Scientist: The target is a helix-turn-helix protein from Providencia: MMKNREINIRFGMYVQYMRKHKGISGAEFARRLNVSQQQVSRYEKGVTTVNLLMMEKIINALELRWDEFIHQIIYAESPSWLRVRSRTVERKIPMNNQH

The starting antibody Fv, numbered sequentially along each chain, is: VH: QVQLVQSGPEVKKPGTSMKISCKASGFPFDFFPVQWVRQARGQRLEWIGWINLYDGETNYAQKFQERVTITRDMSTSTAYMELSSLRSEDTAVYYCAAGHFFSYDKMYWGQGTLVTVSS VL: DIQMTQSPSSLSASVGDRVTITCRASQSIRSYLNWYQQKPGRAPKLLIYAASSLASGVPSRFSGSGSGTDFTLTISSLQPEDFATYYCQQLYSDTLTFGQGTKLEIK

A model of the two together, with the target as the first chain:
């Protein structure tokens, strides 16, 4: 079972990866979500837990597949070397915020 | 296209150190870990260690723990592996290989770097 | 470290043969096992991940099975390009150990 902080980090990493893969800037993504670039950064670094409504907005704004998203974030069993350790994230709240 | 390009061959004397680079291009560097593997002529693949490029965490094989250092430079998308106190049995081809946090069906390999340790 | 033992160390086979290579872990690694193909002078190539899943671009004649401690790579009908050395690697622990390899040669 993945820890709650690890799921936020994995979600944020996946969001940032898919945004960059699709060539969408942080500024453009912020516009699509009607949030600041700082808030986009917080989502992508896993500092802020998103509610279900914001999750839907993010998925729609990036045109992501719900089934792939659920698999990657919830069900994928990552080998040890593919995980970010939660110890580093727990040292600061919030983590590195930037635009 | 994801590509890993390693630094060129080295010839070293026993007791010295060597440092190999592995430069990544073609996708965000900080979204994948890098492992280092070596292979002496006619021998098996031998795992050395890995680095998580997202947070810098490293893990090393016990055999190499006291002699190896794996590092990263995020500004150049480059991972490094340094091996100290070289011996003749360290003569091998050294590979870097990158996994992907979200795609386990792919692994990207550098071209290999021959390091020769001779007295 | 988790020890990985492959068998056989080498084998000879003919084009068209069914080939089976095994890999045994010293403790359970669940399904965290990769299989690689390596030709002389070349970097390894990923064939199978998660014990049984086919890697991108790999022909369907390759398959993997097993979980826990015992794993099998099968080539259903050997082709000329399949003569190579095959390695397993466990990815369960923080130390990613390889098996010693199996050399597949043309008979």
């Amino acid at each position: 079972m993945m820890k709650n902080r690890e799921i936020n980090i994995r979600f944020g990493m996946y969001v940032q990866y898919m945004r960059k893969h699709k060539g969408i800037s942080g500024a453009e993504f912020a516009r699509r979500l009607n949030v600041s670039q700082q808030q986009v950064s917080r989502y992508e670094k896993g500092v802020t837990t998103v509610n279900l409504l914001m999750m839907e907005k993010i998925i729609n704004a990036l045109e992501l597949r719900w089934d792939e998203f659920i698999h990657q974030i919830i069900y994928a069993e990552s080998p040890s070397w593919l995980r970010v350790r939660s110890r580093t994230v727990e040292r600061k709240i919030p983590m590195n915020n930037q635009h | 296209q994801v590509q890993l390009v390693q630094s060129g061959p080295e010839v070293k004397k026993p007791g010295t150190s060597m440092k190999i680079s592995c430069k990544a291009s073609g996708f965000p560097f900080d979204f994948f870990p890098v492992q280092w593997v070596r292979q002496a002529r006619g021998q098996r693949l031998e795992w050395i260690g890995w680095i998580n490029l997202y947070d810098g965490e490293t893990n090393y094989a016990q055999k190499f723990q006291e002699r190896v250092t794996i590092t990263r430079d995020m500004s150049t998308s480059t991972a490094y592996m340094e091996l100290s106190s070289l011996r003749s049995e360290d003569t091998a081809v050294y590979y870097c290989a990158a996994g992907h946090f979200f795609s386990y069906d792919k692994m990207y390999w550098g071209q290999g770097t021959l390091v020769t340790v001779s007295s | 470290d988790i020890q990985m033992t492959q068998s056989p160390s080498s084998l000879s086979a003919s084009v068209g043969d069914r080939v089976t290579i095994t890999c045994r872990a010293s403790q359970s690694i669940r399904s965290y096992l990769n299989w690689y193909q390596q030709k002389p002078g070349r970097a390894p190539k990923l064939l199978i991940y998660a014990a049984s899943s086919l890697a991108s671009g790999v022909p369907s004649r390759f398959s993997g099975s097993g979980s826990g401690t015992d794993f099998t790579l099968t080539i259903s009908s050997l082709q000329p390009e399949d003569f190579a050395t095959y390695y397993c690697q466990q990815l369960y622990s923080d130390t990613l150990t390889f098996g010693q390899g199996t050399k597949l040669e043309i008979k």

Colleague: All structures and binding outcomes here are computed predictions, not measurements.

Scientist: Take heavy-chain V34→L + light-chain S93→Y. The valine grazes the target's W81, and the serine grazes its S80. Does this candidate bind more poorly than the starting design, our baseline?

Colleague: Yes, predicted binding is far worse, and no reliable pose emerges. Both replacements add bulk near the same target loop, so crowding is plausible, but either could be responsible.

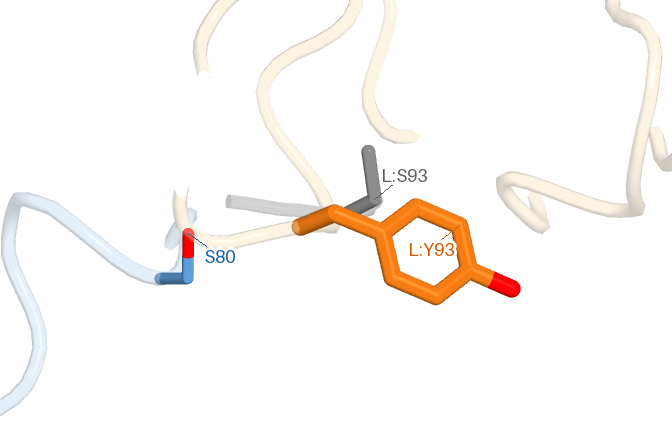
Light-chain S93→Y beside target S80, with the old side chain gray, the new one orange and the target blue. Dashes in these pictures mark polar contacts in a single prediction; the text counts only contacts that most of the models share.

Scientist: Light-chain L91 rests against the target's P79 and W81. How would you categorise L91→V?

Colleague: As neutral for predicted affinity, so the baseline stays. Valine keeps both contacts and makes a backbone-to-backbone hydrogen bond with target S80, while heavy-chain N52 loses its bond to the target's R83 backbone. A shorter hydrophobic side chain seems sufficient.

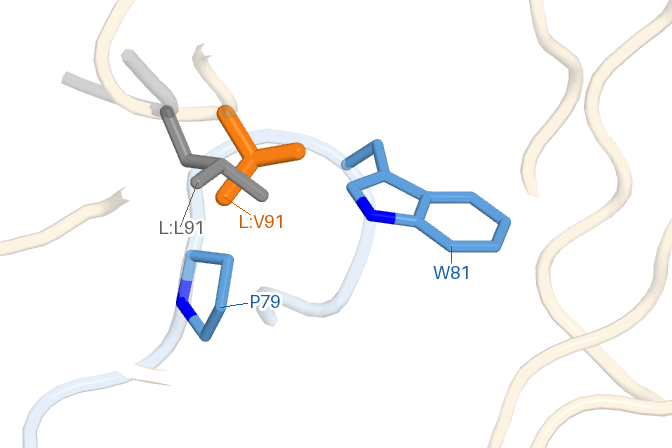
Light-chain L91→V with target P79 and W81.

Scientist: Next is heavy-chain P33→F + light-chain L91→Y. The proline lies against target W81 and L82, the leucine against P79 and W81. Keep or toss?

Colleague: Predicted binding is about the same, so we stay with the baseline. The pose shifts: the phenylalanine retains only target L82, while the tyrosine touches P79 and makes a backbone hydrogen bond to W81. The rings appear to be accommodated by trading some contacts for others.

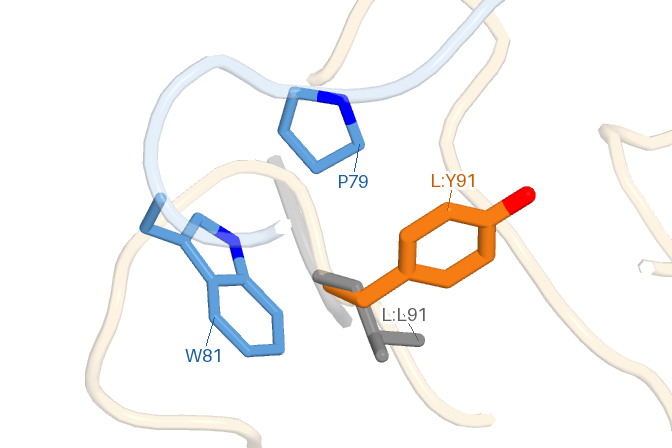
Light-chain L91→Y with target P79 and W81.

Scientist: Does heavy-chain G99→N + F102→R weaken the interaction? The glycine hardly reaches target W81. The phenylalanine sits among target R10, M13, Y14, Y17 and Q72, with a backbone hydrogen bond to Q72.

Colleague: Yes, greatly in the prediction, and the pose is uncertain. Arginine would bring positive charge into a largely hydrophobic patch beside target R10. Losing glycine's flexibility could also distort the binder's loop, and we cannot separate the two effects.

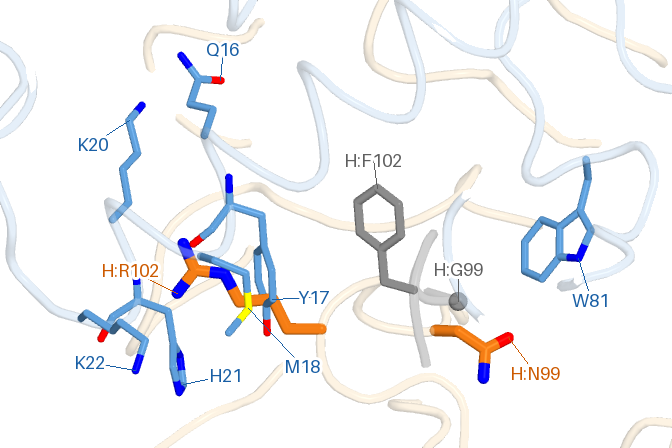
Heavy-chain G99→N + F102→R laid onto the baseline pose, with target residues including Y17, K20, H21 and W81.

Scientist: Light-chain Y32 covers the target's E77, S78 and P79. Should Y32→K keep, gain or lose binding?

Colleague: It is expected to keep it, leaving the baseline unchanged. Lysine still lies against target E77 and hydrogen-bonds to the S78 backbone, which may offset the lost P79 contact.

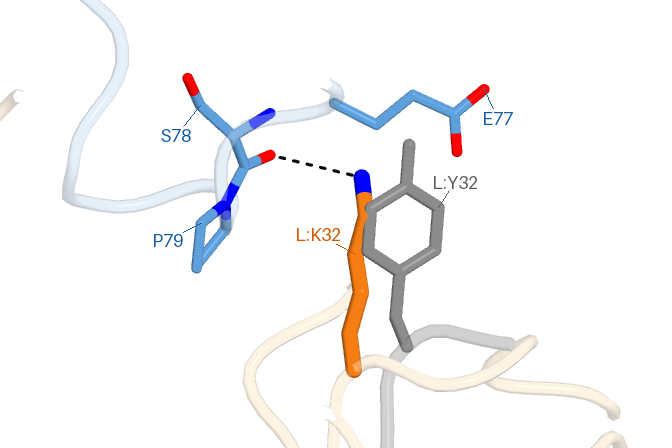
Light-chain Y32→K with target E77, S78 and P79.

Scientist: Consider heavy-chain F31→D + F101→M. F31 contacts target M13, Q16 and Y17, and F101 contacts M13 and L82. Is this candidate poorer than the baseline?

Colleague: Yes, it is predicted to bind worse, with no dependable pose. Both rings border the target's M13, and exchanging them for a small acid and a flexible chain probably strips away hydrophobic packing. Which loss matters more is unresolved.

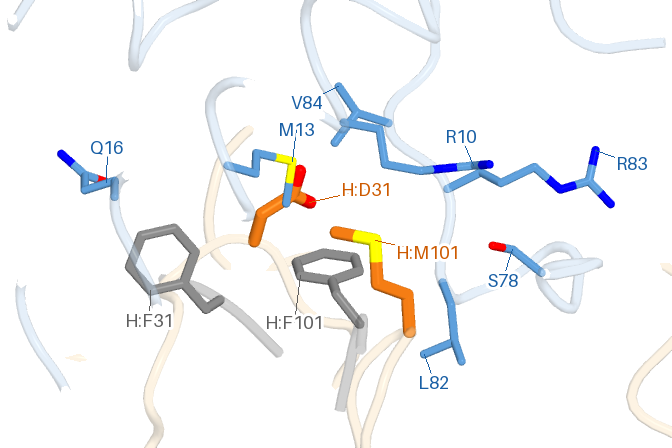
Heavy-chain F31→D + F101→M laid onto the baseline pose, with target residues including M13, Q16 and L82.

Scientist: Heavy-chain Y104 spans target E77, S78, P79 and L82, and hydrogen-bonds to S78. Is Y104→S affinity-enhancing, reducing or neutral?

Colleague: Strongly reducing, by prediction, and the complex cannot be placed with confidence. Serine retains a hydroxyl but is probably too short to reach this target loop.

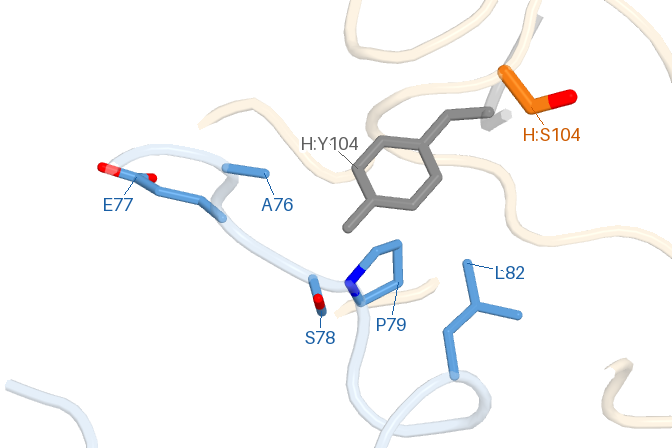
Heavy-chain Y104→S laid onto the baseline pose, with target E77, S78, P79 and L82.

Scientist: What about heavy-chain S103→D + light-chain Y32→F? The serine has no lasting target contact, and the tyrosine covers target E77, S78 and P79. Keep or toss?

Colleague: Keep. Predicted binding improves, and this becomes the baseline. Phenylalanine holds the same contacts, so the hydroxyl looks dispensable. The aspartate makes no steady contact, while heavy-chain F101 picks up target V84. These contacts do not tell us which replacement helps.

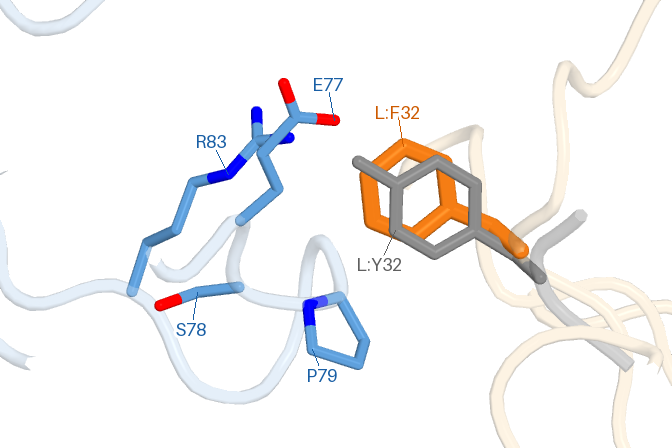
Light-chain Y32→F with target E77, S78, P79 and R83.

Scientist: Does heavy-chain H100→D + light-chain S93→G weaken things? In this baseline the histidine leans on target Y17, and the serine just brushes S80.

Colleague: No, the modelled interaction tightens, and both replacements carry forward. Aspartate packs against target Y17 and hydrogen-bonds to it, a natural pairing of carboxylate and hydroxyl. Light-chain G93 and L91 gain backbone hydrogen bonds to target S80, though light-chain D94 loses its bond there and heavy-chain F101 loses one to target R10. Glycine may let the loop settle closer, but the gain belongs to the pair.

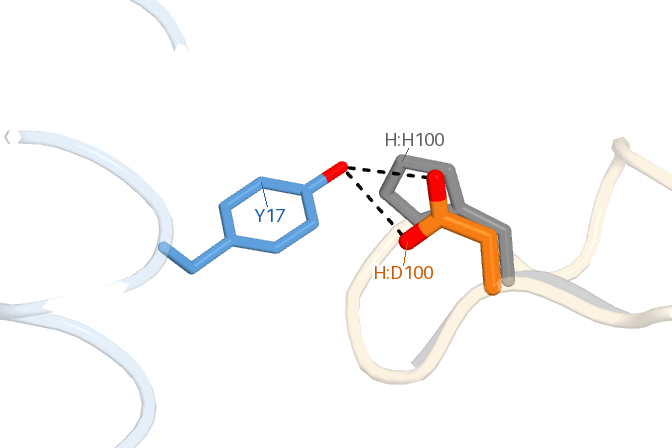
Heavy-chain H100→D with target Y17.

Scientist: Now heavy-chain F102→L + light-chain D94→M. The phenylalanine occupies the target patch of R10, M13, Y14, Y17 and Q72, and the aspartate forms a salt bridge with target R85. What should happen to binding?

Colleague: It is expected to drop sharply. Leucine reaches only target Y14 and Y17, and methionine merely skims R85. Both candidates that remove F102 fare badly, suggesting the patch needs a broad ring, although each carries a second replacement and the lost salt bridge may matter here.

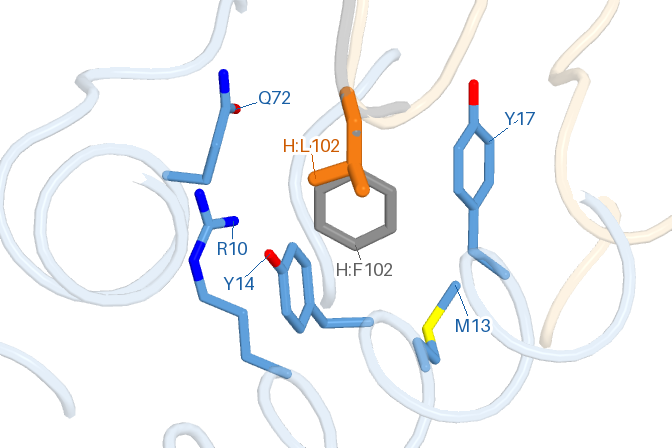
Heavy-chain F102→L with target R10, M13, Y14, Y17 and Q72.

Scientist: Heavy-chain F29 makes no consistent contact with the target. Does F29→S bind less well than the baseline?

Colleague: Yes, predicted binding is worse. Serine grazes target Q16, Y17 and K20, and its neighbours gain contacts, but heavy-chain Y54 loses target M13 and V84. A phenylalanine here usually supports the antibody loop from within, so removing it may rearrange the binding surface.

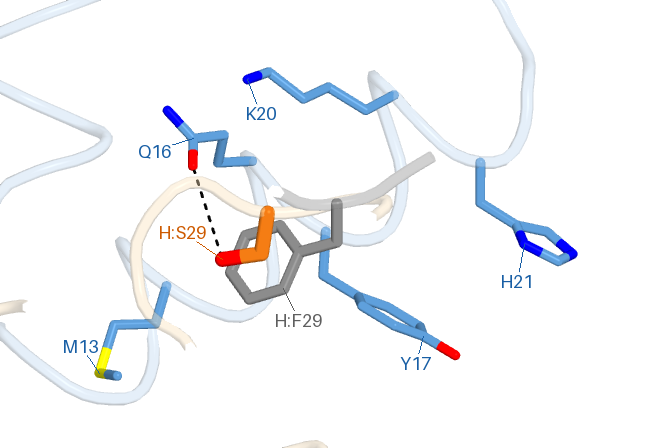
Heavy-chain F29→S with target residues including Q16, Y17 and K20.

Scientist: Categorise heavy-chain Y104→Q + light-chain G93→N. The tyrosine now hydrogen-bonds to target R10 and S78, besides covering E77, S78, P79 and L82. The glycine has its backbone bond to target S80.

Colleague: Neutral in the prediction, so neither is adopted. Glutamine keeps only target P79, and asparagine barely meets S80. Light-chain D94 regains its bond to target S80 as L91 loses one. The contacts do not explain why so much loss is tolerated. Glutamine's reach to P79 may distinguish it from serine, though the baseline has also changed since then.

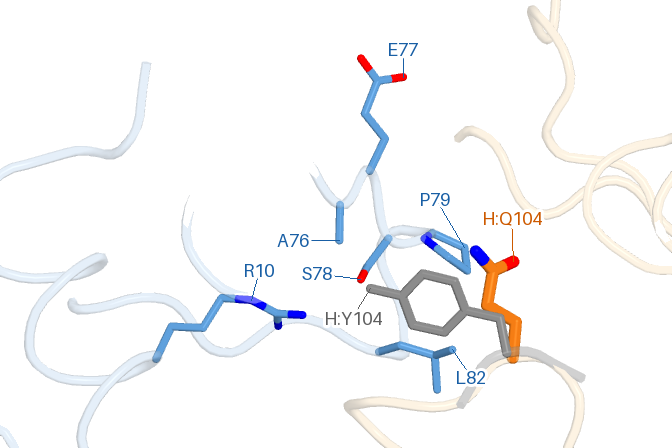
Heavy-chain Y104→Q with target residues including R10, S78, P79 and L82.

Scientist: Heavy-chain T58→S + D100→L: keep or toss? The threonine has no steady target contact, while the aspartate touches and hydrogen-bonds to target Y17.

Colleague: Toss, as predicted binding is far worse. The serine stays out of contact, and the leucine loses target Y17 and only brushes L82. Heavy-chain F102 also loses target Q72. Position 100 is the likelier cause, since histidine and aspartate can both hydrogen-bond to tyrosine and leucine's side chain cannot, but it is not isolated.

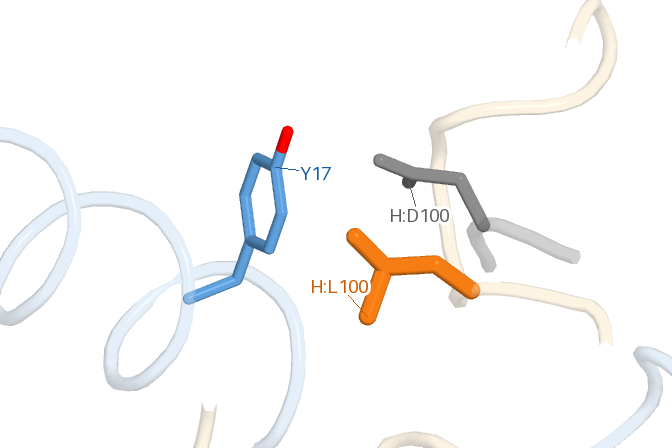
Heavy-chain D100→L with target Y17.

Scientist: Light-chain L96 presses against the target's W81. Does L96→F weaken the interaction?

Colleague: Yes, the predicted loss is large, and no trustworthy pose remains. Target W81 is already surrounded by side chains from both antibody chains, so a rigid, larger ring probably lacks room here.

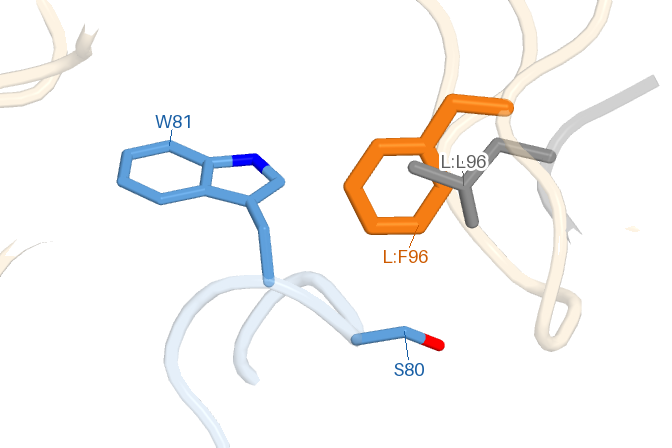
Light-chain L96→F with target S80 and W81.

Scientist: Heavy-chain P33 contacts target W81 and L82. Is P33→A expected to keep, gain or lose binding?

Colleague: To gain it, and this is the new baseline. Alanine retains target W81 but not L82, and heavy-chain Y104 loses target E77, so added contact is not the explanation. Relaxing proline's backbone constraint may help. Phenylalanine gave no gain here, but it was much bulkier and came with another replacement.

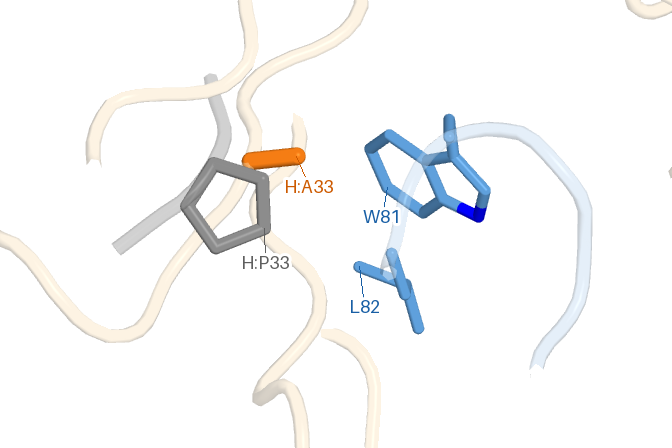
Heavy-chain P33→A with target W81 and L82.

Scientist: Take heavy-chain Y104→L + light-chain L91→V. The tyrosine contacts target S78, P79 and L82, hydrogen-bonding to S78. The leucine touches target P79 and W81 and bonds to S80 through its backbone. Is this one poorer?

Colleague: No, predicted binding is comparable, and the baseline stands. Valine preserves the contacts at light-chain 91. Leucine at heavy-chain 104 keeps only target P79, just as glutamine does, which suggests that reaching the proline matters more than having a ring.

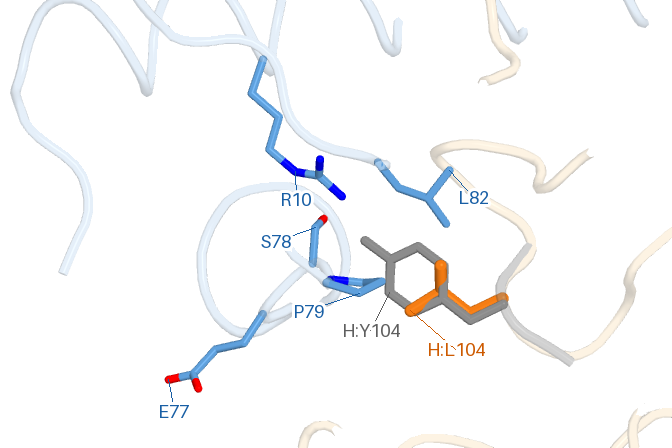
Heavy-chain Y104→L with target residues including S78, P79 and L82.

Scientist: How would you class heavy-chain D30→E + light-chain L91→V? The aspartate only skims target Q16, and the leucine has those same contacts with P79, S80 and W81.

Colleague: As neutral for predicted affinity, so neither carries forward. Valine again preserves the contacts, and the longer glutamate forms a salt bridge with target K20. Such a bridge may add little if water competes for both charges.

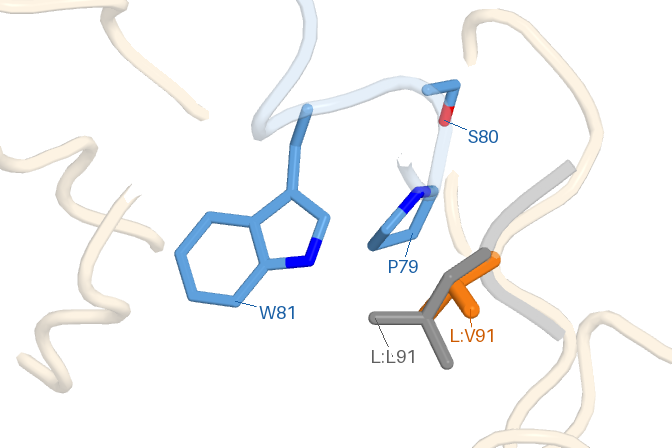
Light-chain L91→V with target P79, S80 and W81.

Scientist: Which design comes out best overall?

Colleague: The one with heavy-chain P33→A + H100→D + S103→D and light-chain Y32→F + S93→G. It is predicted to bind far better than the starting design, with a confidently modelled interface: VH: QVQLVQSGPEVKKPGTSMKISCKASGFPFDFFAVQWVRQARGQRLEWIGWINLYDGETNYAQKFQERVTITRDMSTSTAYMELSSLRSEDTAVYYCAAGDFFDYDKMYWGQGTLVTVSS VL: DIQMTQSPSSLSASVGDRVTITCRASQSIRSFLNWYQQKPGRAPKLLIYAASSLASGVPSRFSGSGSGTDFTLTISSLQPEDFATYYCQQLYGDTLTFGQGTKLEIK

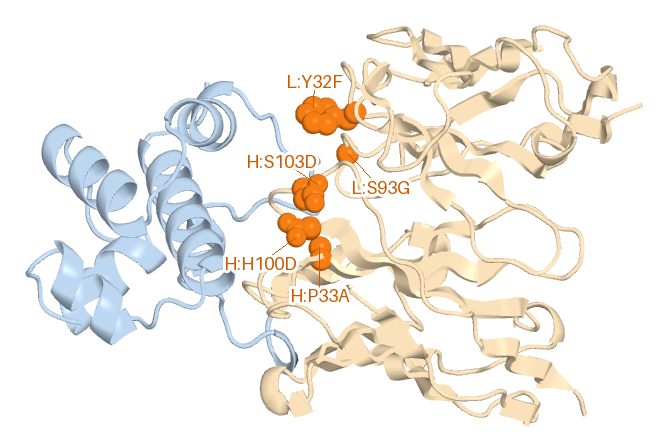
The whole final complex, with the target pale blue, the binder pale orange and side chains that differ from the start as orange spheres.

Scientist: So what does this target want from a binder?

Colleague: The predictions favor covering two surfaces. On the target's helical face around M13, Y14 and Y17, they favor aromatic rings at heavy-chain 31, 101 and especially 102, plus a hydrogen-bonding partner for Y17 at 100, such as aspartate. That evidence comes from paired replacements.

On the target's loop, W81 is enclosed by heavy-chain A33, Q35, W50 and M107 and light-chain L91 and L96. Alanine is favored over proline at heavy-chain 33, and leucine over phenylalanine at light-chain 96. Heavy-chain 104 seems to need enough length to reach target P79. Light-chain 32 and 91 tolerate variety, while glycine at 93 allows a backbone bond to target S80 without appearing essential.

The predictions argue against crowding W81, removing the rings over the helical face, putting leucine at heavy-chain 100, or shrinking heavy-chain 29 or 104 to serine. Extra contacts alone do not ensure better predicted binding.